Redesigning a minibinder against a bacterial helix-turn-helix transcriptional regulator

Our target is a bacterial helix-turn-helix transcriptional regulator: MQRHCQHLCERFQLAMELLARPWNGLIVATLEEGPLRFGELAERVEGIGDRMLSSRLKELEAGGVLVREVEPGPPVRVRYRLTPAGEGFRAVLDSISRWGEQLEQGRRSAGGASARAPRRARAAAGARAARQP

Our starting minibinder is: SNADLVNFLINMFRDNEEFLIRFIRRHSRGGDPEDRRQIRAMRRALRELRRARRYFEDIRDRGEDLTEEELLAAIAALVLTV

Modelled complex:
Amino acid sequence: MQRHCQHLCERFQLAMELLARPWNGLIVATLEEGPLRFGELAERVEGIGDRMLSSRLKELEAGGVLVREVEPGPPVRVRYRLTPAGEGFRAVLDSISRWGEQLEQGRRSAGGASARAPRRARAAAGARAARQP
Amino acid sequence: SNADLVNFLINMFRDNEEFLIRFIRRHSRGGDPEDRRQIRAMRRALRELRRARRYFEDIRDRGEDLTEEELLAAIAALVLTV
């Protein structure tokens, strides 16, 4: 049974409206290796800026994609971690990256029909896949 | 339908482009060196989103259904570009 819709459905719309806003997908992708502090996210999510990052983290937490973990004590430690829903979407992005690599190999072998995908999507997926755990 | 799906994706590309345009406009008034680097990154992202949108608009105008690979590529572009 296919997970992705060949037609528009409510659950697909909800997911895309949350995760396709600028930076939200990159934030989720950046948390792949595990929980990160705010400063670490700000360094790794290129171009976002602190005010926007704070706003996006609140939205993603409200949407159930990540949680803000507070460890009390001296010092107080705050980290952001993907929920199971957020981890599920990360796995989808990994699969897309692998497919993008296969499509590029097939495009070079098969000719023009397979070249309809945008280069940015393949390049972004490839760069993310190059990250090491 | 597939046509509704294609139009939804095109609208999301357009909405992200409009967001980036407003962001660039708002932040270009400053002289901060960090803002200039951020603006260059946003302009590159904007160009890439426009190229992707035009690609999917062409598919729509031909009356073609998205392949699974194209659907996944659109999702990746929308989620990972910026």
């Amino acid at each position: 049974m296919q997970r992705h819709c060949q037609h528009l459905c409510e659950r697909f719309q909800l997911a895309m409206e949350l995760l396709a806003r600028p930076w939200n997908g990159l934030i989720v992708a950046t948390l792949e290796e595990g929980p990160l502090r705010f400063g670490e996210l700000a360094e790794r999510v290129e171009g976002i800026g602190d005010r926007m990052l704070s706003s996006r983290l609140k939205e993603l937490e409200a949407g159930g994609v990540l949680v803000r973990e507070v460890e009390p004590g001296p010092p107080v430690r705050v980290r952001y971690r993907l929920t199971p829903a957020g981890e599920g979407f990360r796995a989808v992005l990994d699969s897309i990256s692998r497919w993008g690599e296969q499509l590029e190999q097939g495009r070079r072998s098969a000719g023009g029909a397979s070249a309809r995908a945008p280069r940015r999507a393949r390049a972004a997926a490839g760069a993310r896949a190059a990250r090491q755990p | 339908s597939n046509a509704d799906l294609v139009n939804f994706l095109i609208n999301m590309f357009r909405d992200n482009e409009e967001f980036l345009i407003r962001f660039i406009r708002r932040h270009s008034r400053g002289g901060d060196p960090e803002d200039r680097r951020q603006i260059r990154a946003m302009r590159r992202a904007l160009r890439e989103l426009r190229r992707a949108r035009r690609y999917f608009e062409d598919i729509r105008d031909r009356g073609e259904d998205l392949t699974e690979e194209e659907l996944l590529a659109a999702i990746a572009a929308l989620v990972l570009t910026v």

Every structure and binding outcome here is a computer prediction, not a measurement.

1. We begin by changing binder Met42 to Leu in helix 2 and Leu80 to Phe in helix 3. Met42 grazes target Trp23, while Leu80 brushes target Leu93 and the region around Arg120. Predicted affinity goes up. Leu42 has no lasting contact, but Phe80 settles against target Leu93, and binder Phe8 picks up target Glu17. The larger ring plausibly reaches a hydrophobic surface better, though the changes are not tested separately. Both carry forward as the running best.

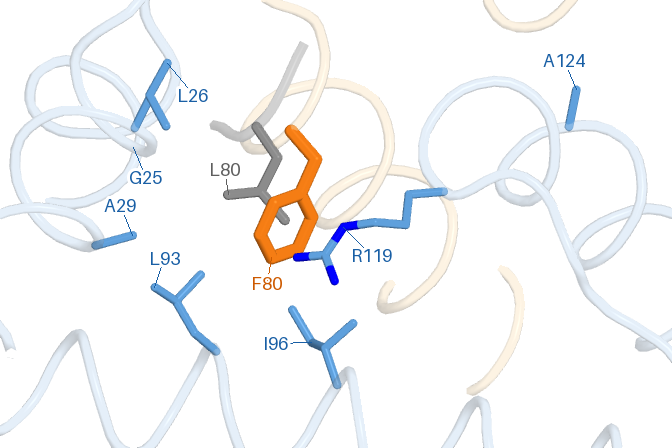
Leu80 to Phe, with the old side chain gray, the new one orange, and target residues including Leu26, Leu93 and Ile96 blue. In every panel, a dashed line is a polar contact in that particular model; a bond that most other predictions lack is treated as absent in the text.

2. This variant changes Phe19 to Met, Ala77 to Ile, Val79 to His and Phe80 to Tyr. Phe19, in helix 1, rests on target Pro22, Trp23 and Met52. In helix 3, Ala77 grazes target Arg120, Val79 meets target Ala20 and Phe89, and Phe80 meets target Leu93. Binding is predicted to worsen greatly, and no reliable pose emerges. Burying polar groups at 79 and 80 may be costly, as may losing the ring at 19.

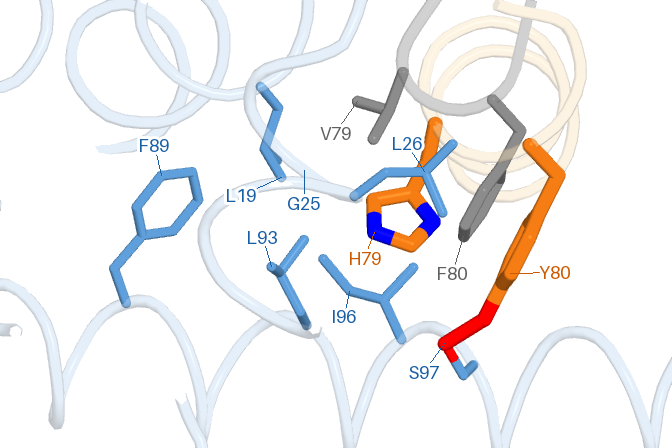
Phe80 to Tyr and Val79 to His, with target Leu19, Phe89 and Leu93.

3. Consider Asn16 to Gln, Leu71 to Ile and Ala74 to Leu. Asn16, in helix 1, hydrogen-bonds to the backbone of target Ala20 and leans on target Pro22; the others, in helix 3, have no regular partner. Modelled binding is far worse, with no trustworthy placement. Glutamine keeps the amide, but its extra length may misalign that bond.

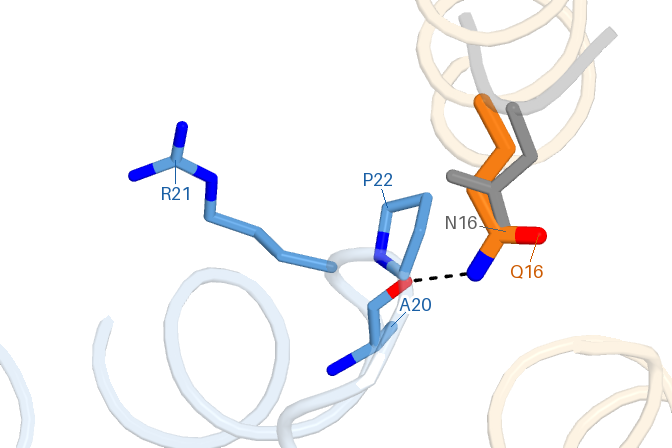
Asn16 to Gln, with target Ala20, Arg21 and Pro22.

4. The binder is altered by Leu5 to Tyr, Met12 to Phe, Tyr55 to Ala and Glu64 to Arg. Along helix 1, Leu5 touches target Phe12, and Met12 touches target Met16 and Ala20; the others lack steady contacts. Its predicted grip loosens sharply, leaving the pose uncertain. Rigid rings may crowd a surface that suits more adaptable aliphatic chains.

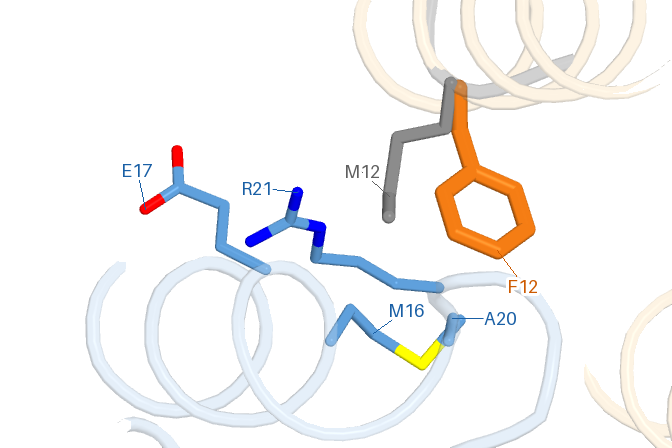
Met12 to Phe, laid onto the earlier design's pose, with target Met16, Glu17 and Ala20.

5. Next come Glu48 to Asn and Arg62 to Tyr in helix 2, Leu71 to Arg in helix 3, and Thr81 to Arg in the tail. Only Glu48 reaches the target, faintly, at Arg120 and Ala121. The model says the interface weakens greatly, and offers no dependable pose. Existing contacts explain little, though added positive charge may sit badly near the target's arginine-rich end.

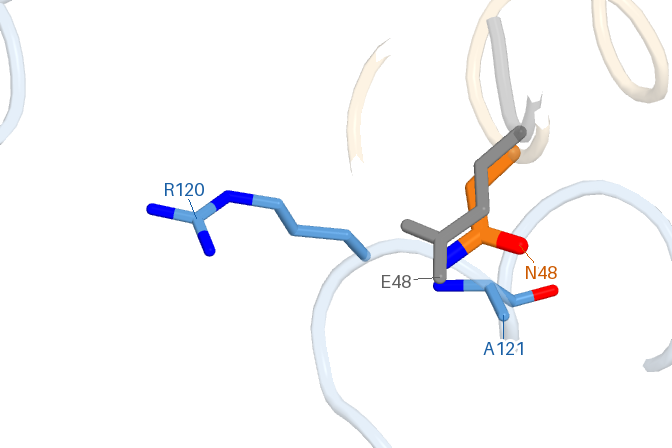
Glu48 to Asn, laid onto the earlier design's pose, with target Arg120 and Ala121.

6. Now we have Phe8 to Arg, Phe19 to Glu, Glu48 to Phe and Ile75 to Ala. Phe8 covers target Gln13, Met16 and Glu17, and Ile75 meets target Phe12 and Met16. Phe19 occupies the target's Pro22, Trp23 and Met52 patch, while Glu48 makes only glancing contact. Predicted affinity goes far down, with no clear pose. Trading rings for charges and trimming Ile75 probably strips away much of the hydrophobic binding face.

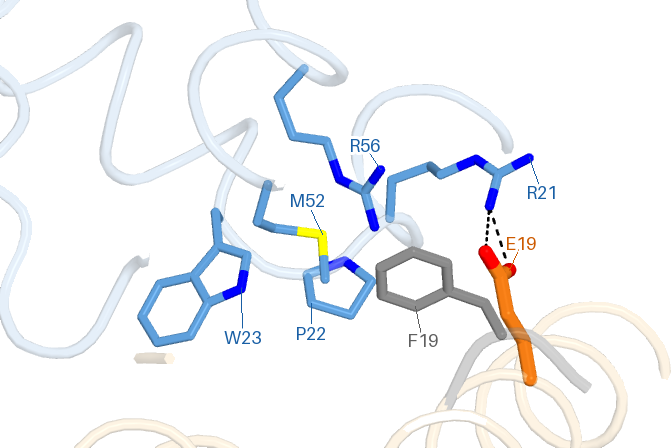
Phe19 to Glu, with target Pro22, Trp23 and Met52.

7. This variant combines Phe19 to Leu, Phe56 to Tyr and Leu78 to Tyr. Phe19 sits on that same patch, Phe56 in helix 2 has no steady partner, and Leu78 in helix 3 touches target Met16. Computed binding worsens greatly, and the placement is unresolved. Leucine may cover the patch less fully, while tyrosine may be too bulky beside target Met16.

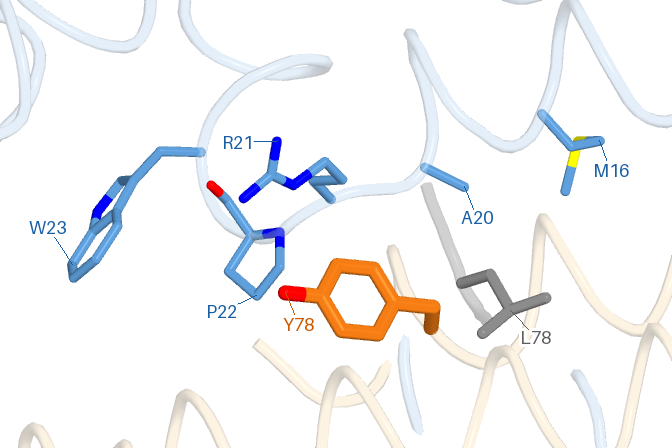
Leu78 to Tyr, laid onto the earlier design's pose, with target Met16, Ala20 and Pro22.

8. Consider Leu5 to Ser and Glu70 to Ile. Leu5 lies against target Phe12, whereas Glu70, in helix 3, has no lasting contact. The pair is predicted to worsen binding. In a shifted pose, Ser5 touches target Leu8 and hydrogen-bonds to its backbone, and Ile70 stays unengaged. The new bond seemingly fails to repay the lost hydrophobic contact.

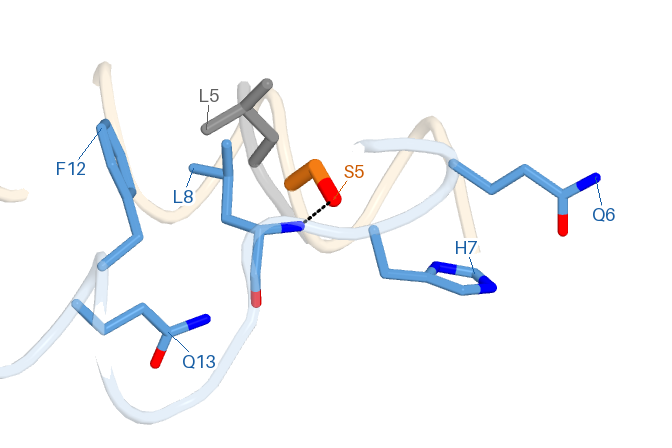
Leu5 to Ser, with target Leu8 and Phe12.

9. The binder is altered by Ile59 to Met in helix 2 and Glu69 to Pro in helix 3, where neither old residue consistently touches the target. Its modelled grip loosens. Pro69 meets target Trp99, and Met59 finds no partner. As the pose moves, binder Gln38 bonds to the backbone of target Gly47, but binder Phe8 loses target Glu17. Proline may disturb its helix; the contacts alone don't settle it.

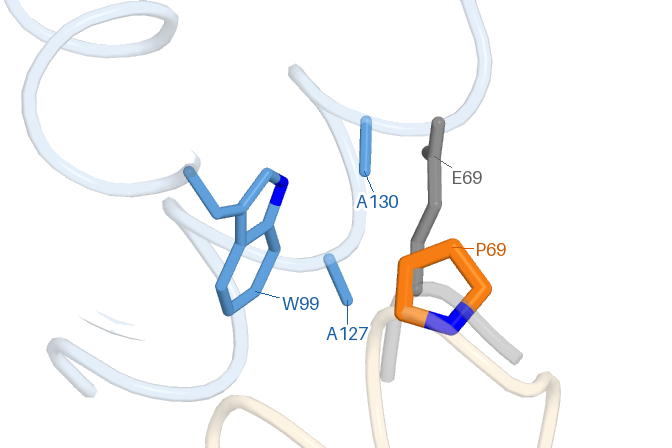
Glu69 to Pro, with target Trp99, Ala127 and Ala130.

10. Here the changes are Asn16 to Met, Phe19 to Leu and Glu48 to Phe. Asn16 bonds to target Ala20, Phe19 covers the patch around target Trp23, and Glu48 skims target Arg120 and Ala121. The model says the interface weakens severely, with no credible pose. Methionine cannot replace the amide's hydrogen bond, which may compound the loss of the neighbouring ring.

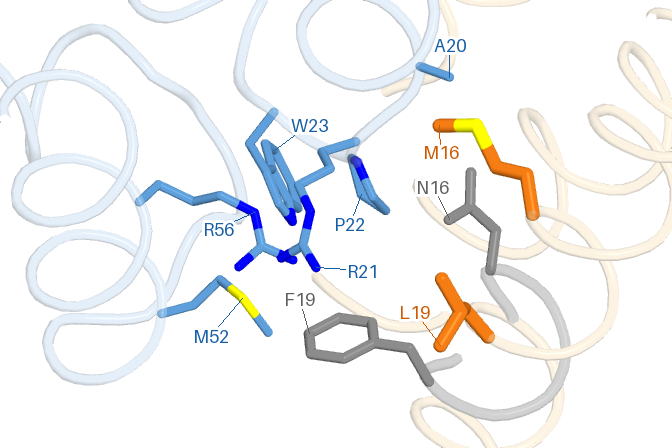
Asn16 to Met and Phe19 to Leu, with target Ala20, Pro22, Trp23 and Met52.

11. Next are Leu5 to Met, Asp15 to Arg and Phe80 to Trp. Leu5 touches target Phe12, Asp15 in helix 1 is unengaged, and Phe80 touches target Leu93. Predicted affinity rises. In a shifted pose, Met5 keeps its partner and Trp80 spreads across target Gly25, Leu26, Ala29 and Leu93. Arg15 bonds to the backbone of target Glu17, though it lies against the like-charged target Arg21. Binder Met12 trades target Met16 for Glu17. Broader hydrophobic coverage and the new bond may outweigh any repulsion, and this becomes the running best.

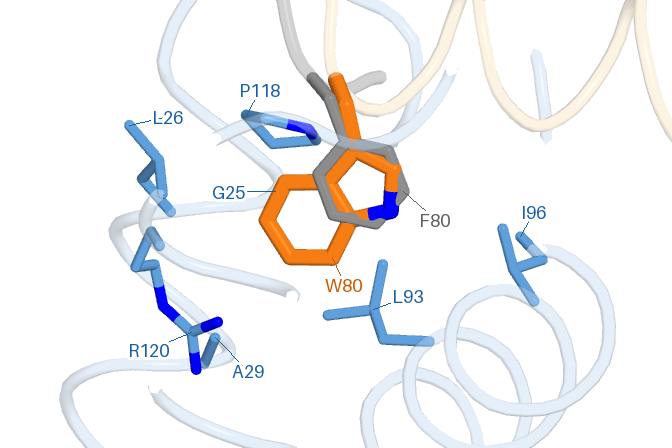
Phe80 to Trp, with target Gly25, Leu26, Ala29 and Leu93.

12. This variant changes Ala3 to Val, Glu70 to Gln, Ala73 to Met and Val79 to Leu. Only Val79 steadily contacts the target, at Met16, Ala20 and Leu93. Binding is predicted to improve. Leu79 adds target Leu19, Met73 grazes target Trp99 and Leu103, and Val3 and Gln70 remain unengaged. The pose adjusts: binder Met12 regains target Met16, and target Trp23 meets binder Leu42 and forms a backbone hydrogen bond with binder Thr81. Leucine's extra reach plausibly fills the hydrophobic site better. All four changes join the running best.

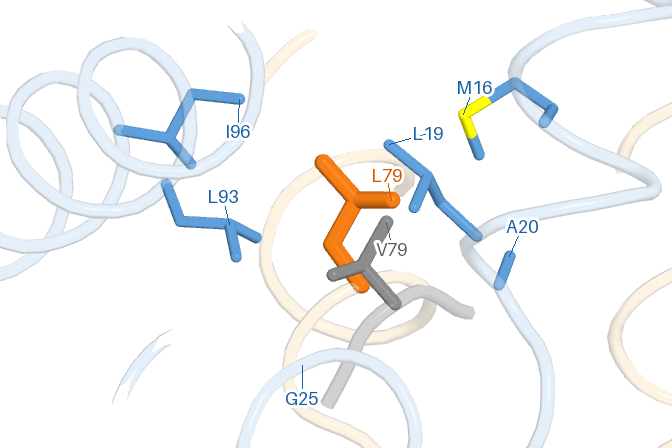
Val79 to Leu, with target Met16, Leu19, Ala20 and Leu93.

13. Consider Phe8 to Met, Glu69 to Asp, Leu78 to Val and Leu79 to Phe. Phe8, Leu78 and Leu79 converge on target Met16 and its neighbours, while Glu69 now lies along target Trp99 and Leu103. Expected binding is much worse, and no pose can be trusted. Smaller side chains may leave gaps, while a ring at 79 may overfill its site.

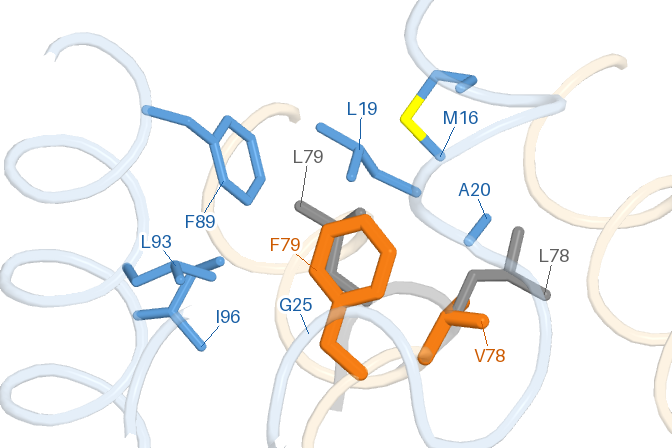
Leu79 to Phe and Leu78 to Val, with target Met16, Leu19, Phe89 and Leu93.

14. The binder is altered in helix 1 by Asn16 to Pro and Phe23 to Leu. Asn16 supplies the bond to target Ala20, and Phe23 rests on target Trp23 and Met52. Its computed grip loosens drastically, without a settled pose. Proline removes the amide and probably distorts the helix, while leucine gives up aromatic contact.

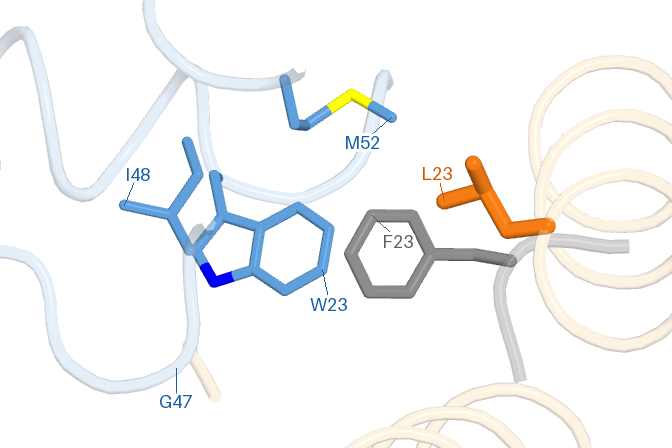
Phe23 to Leu, with target Trp23, Gly47 and Met52.

15. Now take His27 to Met, Ile39 to Val, Ile59 to Met and Trp80 to Phe. The first three, in helices 1 and 2, lack regular partners. Trp80 touches target Gly25, Ala29 and Leu93, hydrogen-bonding to target Ser97 and the Leu93 backbone. The model says the interface strengthens. Phe80 nestles among target Gly25, Leu26, Phe89 and Leu93; the other new residues stay unengaged. The pose moves, bonding binder Gln38 to the backbone of target Gly47, while binder Met12 and Leu79 lose target Met16 and binder Glu69 loses target Leu103. Phenylalanine may fit better in this setting, or the other changes may help indirectly. All four enter the running best.

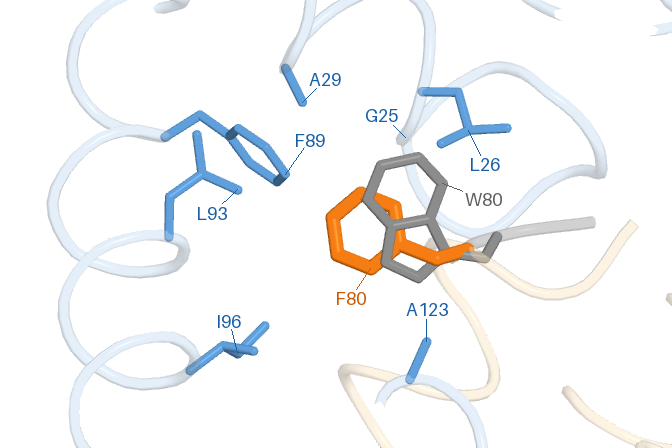
Trp80 to Phe, with target Gly25, Leu26, Phe89 and Leu93.

16. Here we have Phe19 to Ile, Phe23 to Val, Glu48 to Tyr and Tyr55 to Met. Both phenylalanines touch target Trp23 and Met52, Glu48 skims the region around target Ala124, and Tyr55 is unengaged. Predicted affinity goes down. Ile19 keeps target Pro22 and Met52, Val23 keeps only target Trp23, and Tyr48 and Met55 find no partners. The shifted pose brings binder Leu20 and Val82 to target Trp23, but helix 3 loses contacts with target Gly25, Ile96 and Trp99. Small branched side chains seem to span this patch less well than rings.

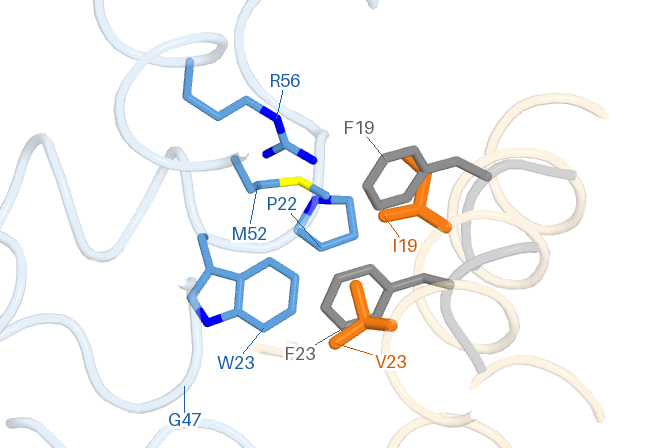
Phe19 to Ile and Phe23 to Val, with target Pro22, Trp23 and Met52.

17. This variant carries Asn16 to His, Leu20 to Met and Ala52 to Val. Asn16 bonds to target Ala20 and, like Leu20, touches target Pro22; Ala52, in helix 2, has no steady contact. Modelled binding worsens greatly. His16 keeps the bond and lies along target Ala20, Arg21 and Pro22, Met20 keeps its partner, and Val52 gains none. The binder shifts, gaining contacts that include a salt bridge from its Asp35 to target Arg51. However, binder Phe19 and Phe23 both lose target Trp23, and Phe19 also loses target Met52. Those losses probably outweigh the gains.

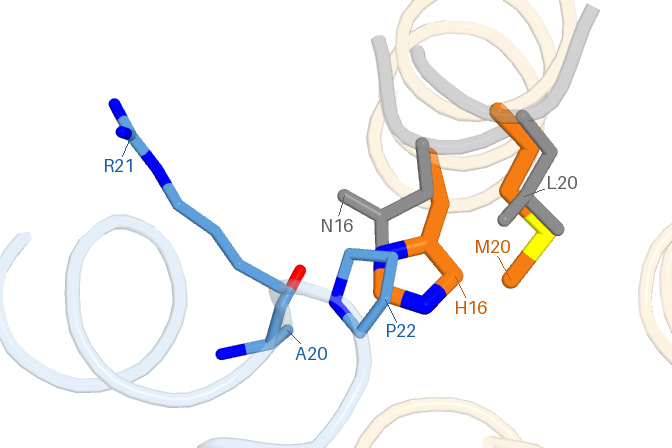
Asn16 to His and Leu20 to Met, with target Ala20, Arg21 and Pro22.

18. Consider Arg15 to Ser, Phe23 to Tyr, Ala52 to Ser and Phe80 to Met. Arg15 now only grazes target Glu17, Phe23 covers target Trp23 and Met52, Ala52 is unengaged, and Phe80 fills the site around target Leu93. Predicted binding is far worse. In the altered pose, neither serine holds a contact, and Tyr23 keeps target Trp23 but exchanges target Met52 for a bond to the Gly47 backbone. Met80 scarcely reaches target Leu93, so an underfilled hydrophobic site is a likely contributor.

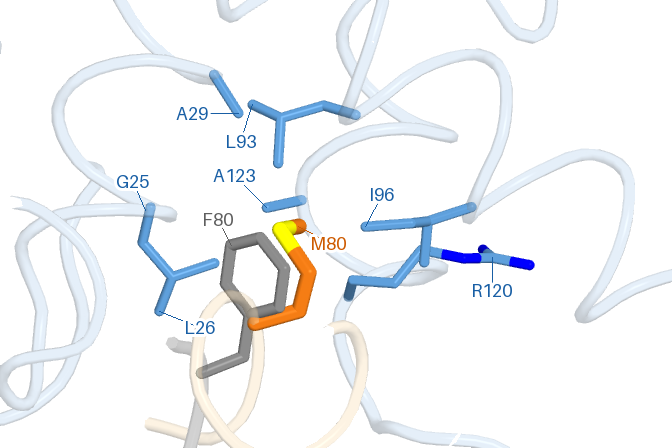
Phe80 to Met, with target Gly25, Leu26 and Leu93.

The overall best is variant 15, which also inherits changes from variants 1, 11 and 12 and is predicted to bind far better than the start: SNVDMVNFLINMFRRNEEFLIRFIRRMSRGGDPEDRRQVRALRRALRELRRARRYFEDMRDRGEDLTEEQLLMAIAALLFTV

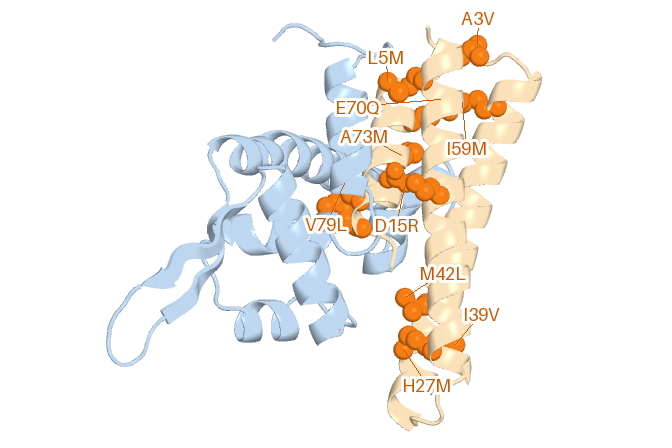
The final complex, with the target pale blue, the binder pale orange, and side chains that differ from the start as orange spheres.

So what does this target want? Because the changes come in groups, individual preferences remain inferences, but the predictions favor a largely hydrophobic face built from binder helices 1 and 3. On helix 1, they favor methionine or leucine at 5 against target Phe12, phenylalanine at 8 over target Met16, and phenylalanines at 19 and 23 across target Trp23 and Met52. They also favor the compact amide of binder Asn16 for the bond to the target's Ala20 backbone.

On helix 3, they favor aliphatic Ile75 and Leu78 against target Met16, leucine at 79 beside target Leu19 and Ala20, and an aromatic ring at 80 among target Gly25, Leu26 and Leu93. Both phenylalanine and tryptophan appear there in improved variants, with phenylalanine in the best.

The predictions argue against shrinking or charging the helix 1 rings, replacing binder Asn16, putting histidine or phenylalanine at 79, using tyrosine or methionine at 80, and introducing proline into the helices. Throughout, they tend to favor keeping hydrophobic coverage over trading it for a new hydrogen bond or salt bridge.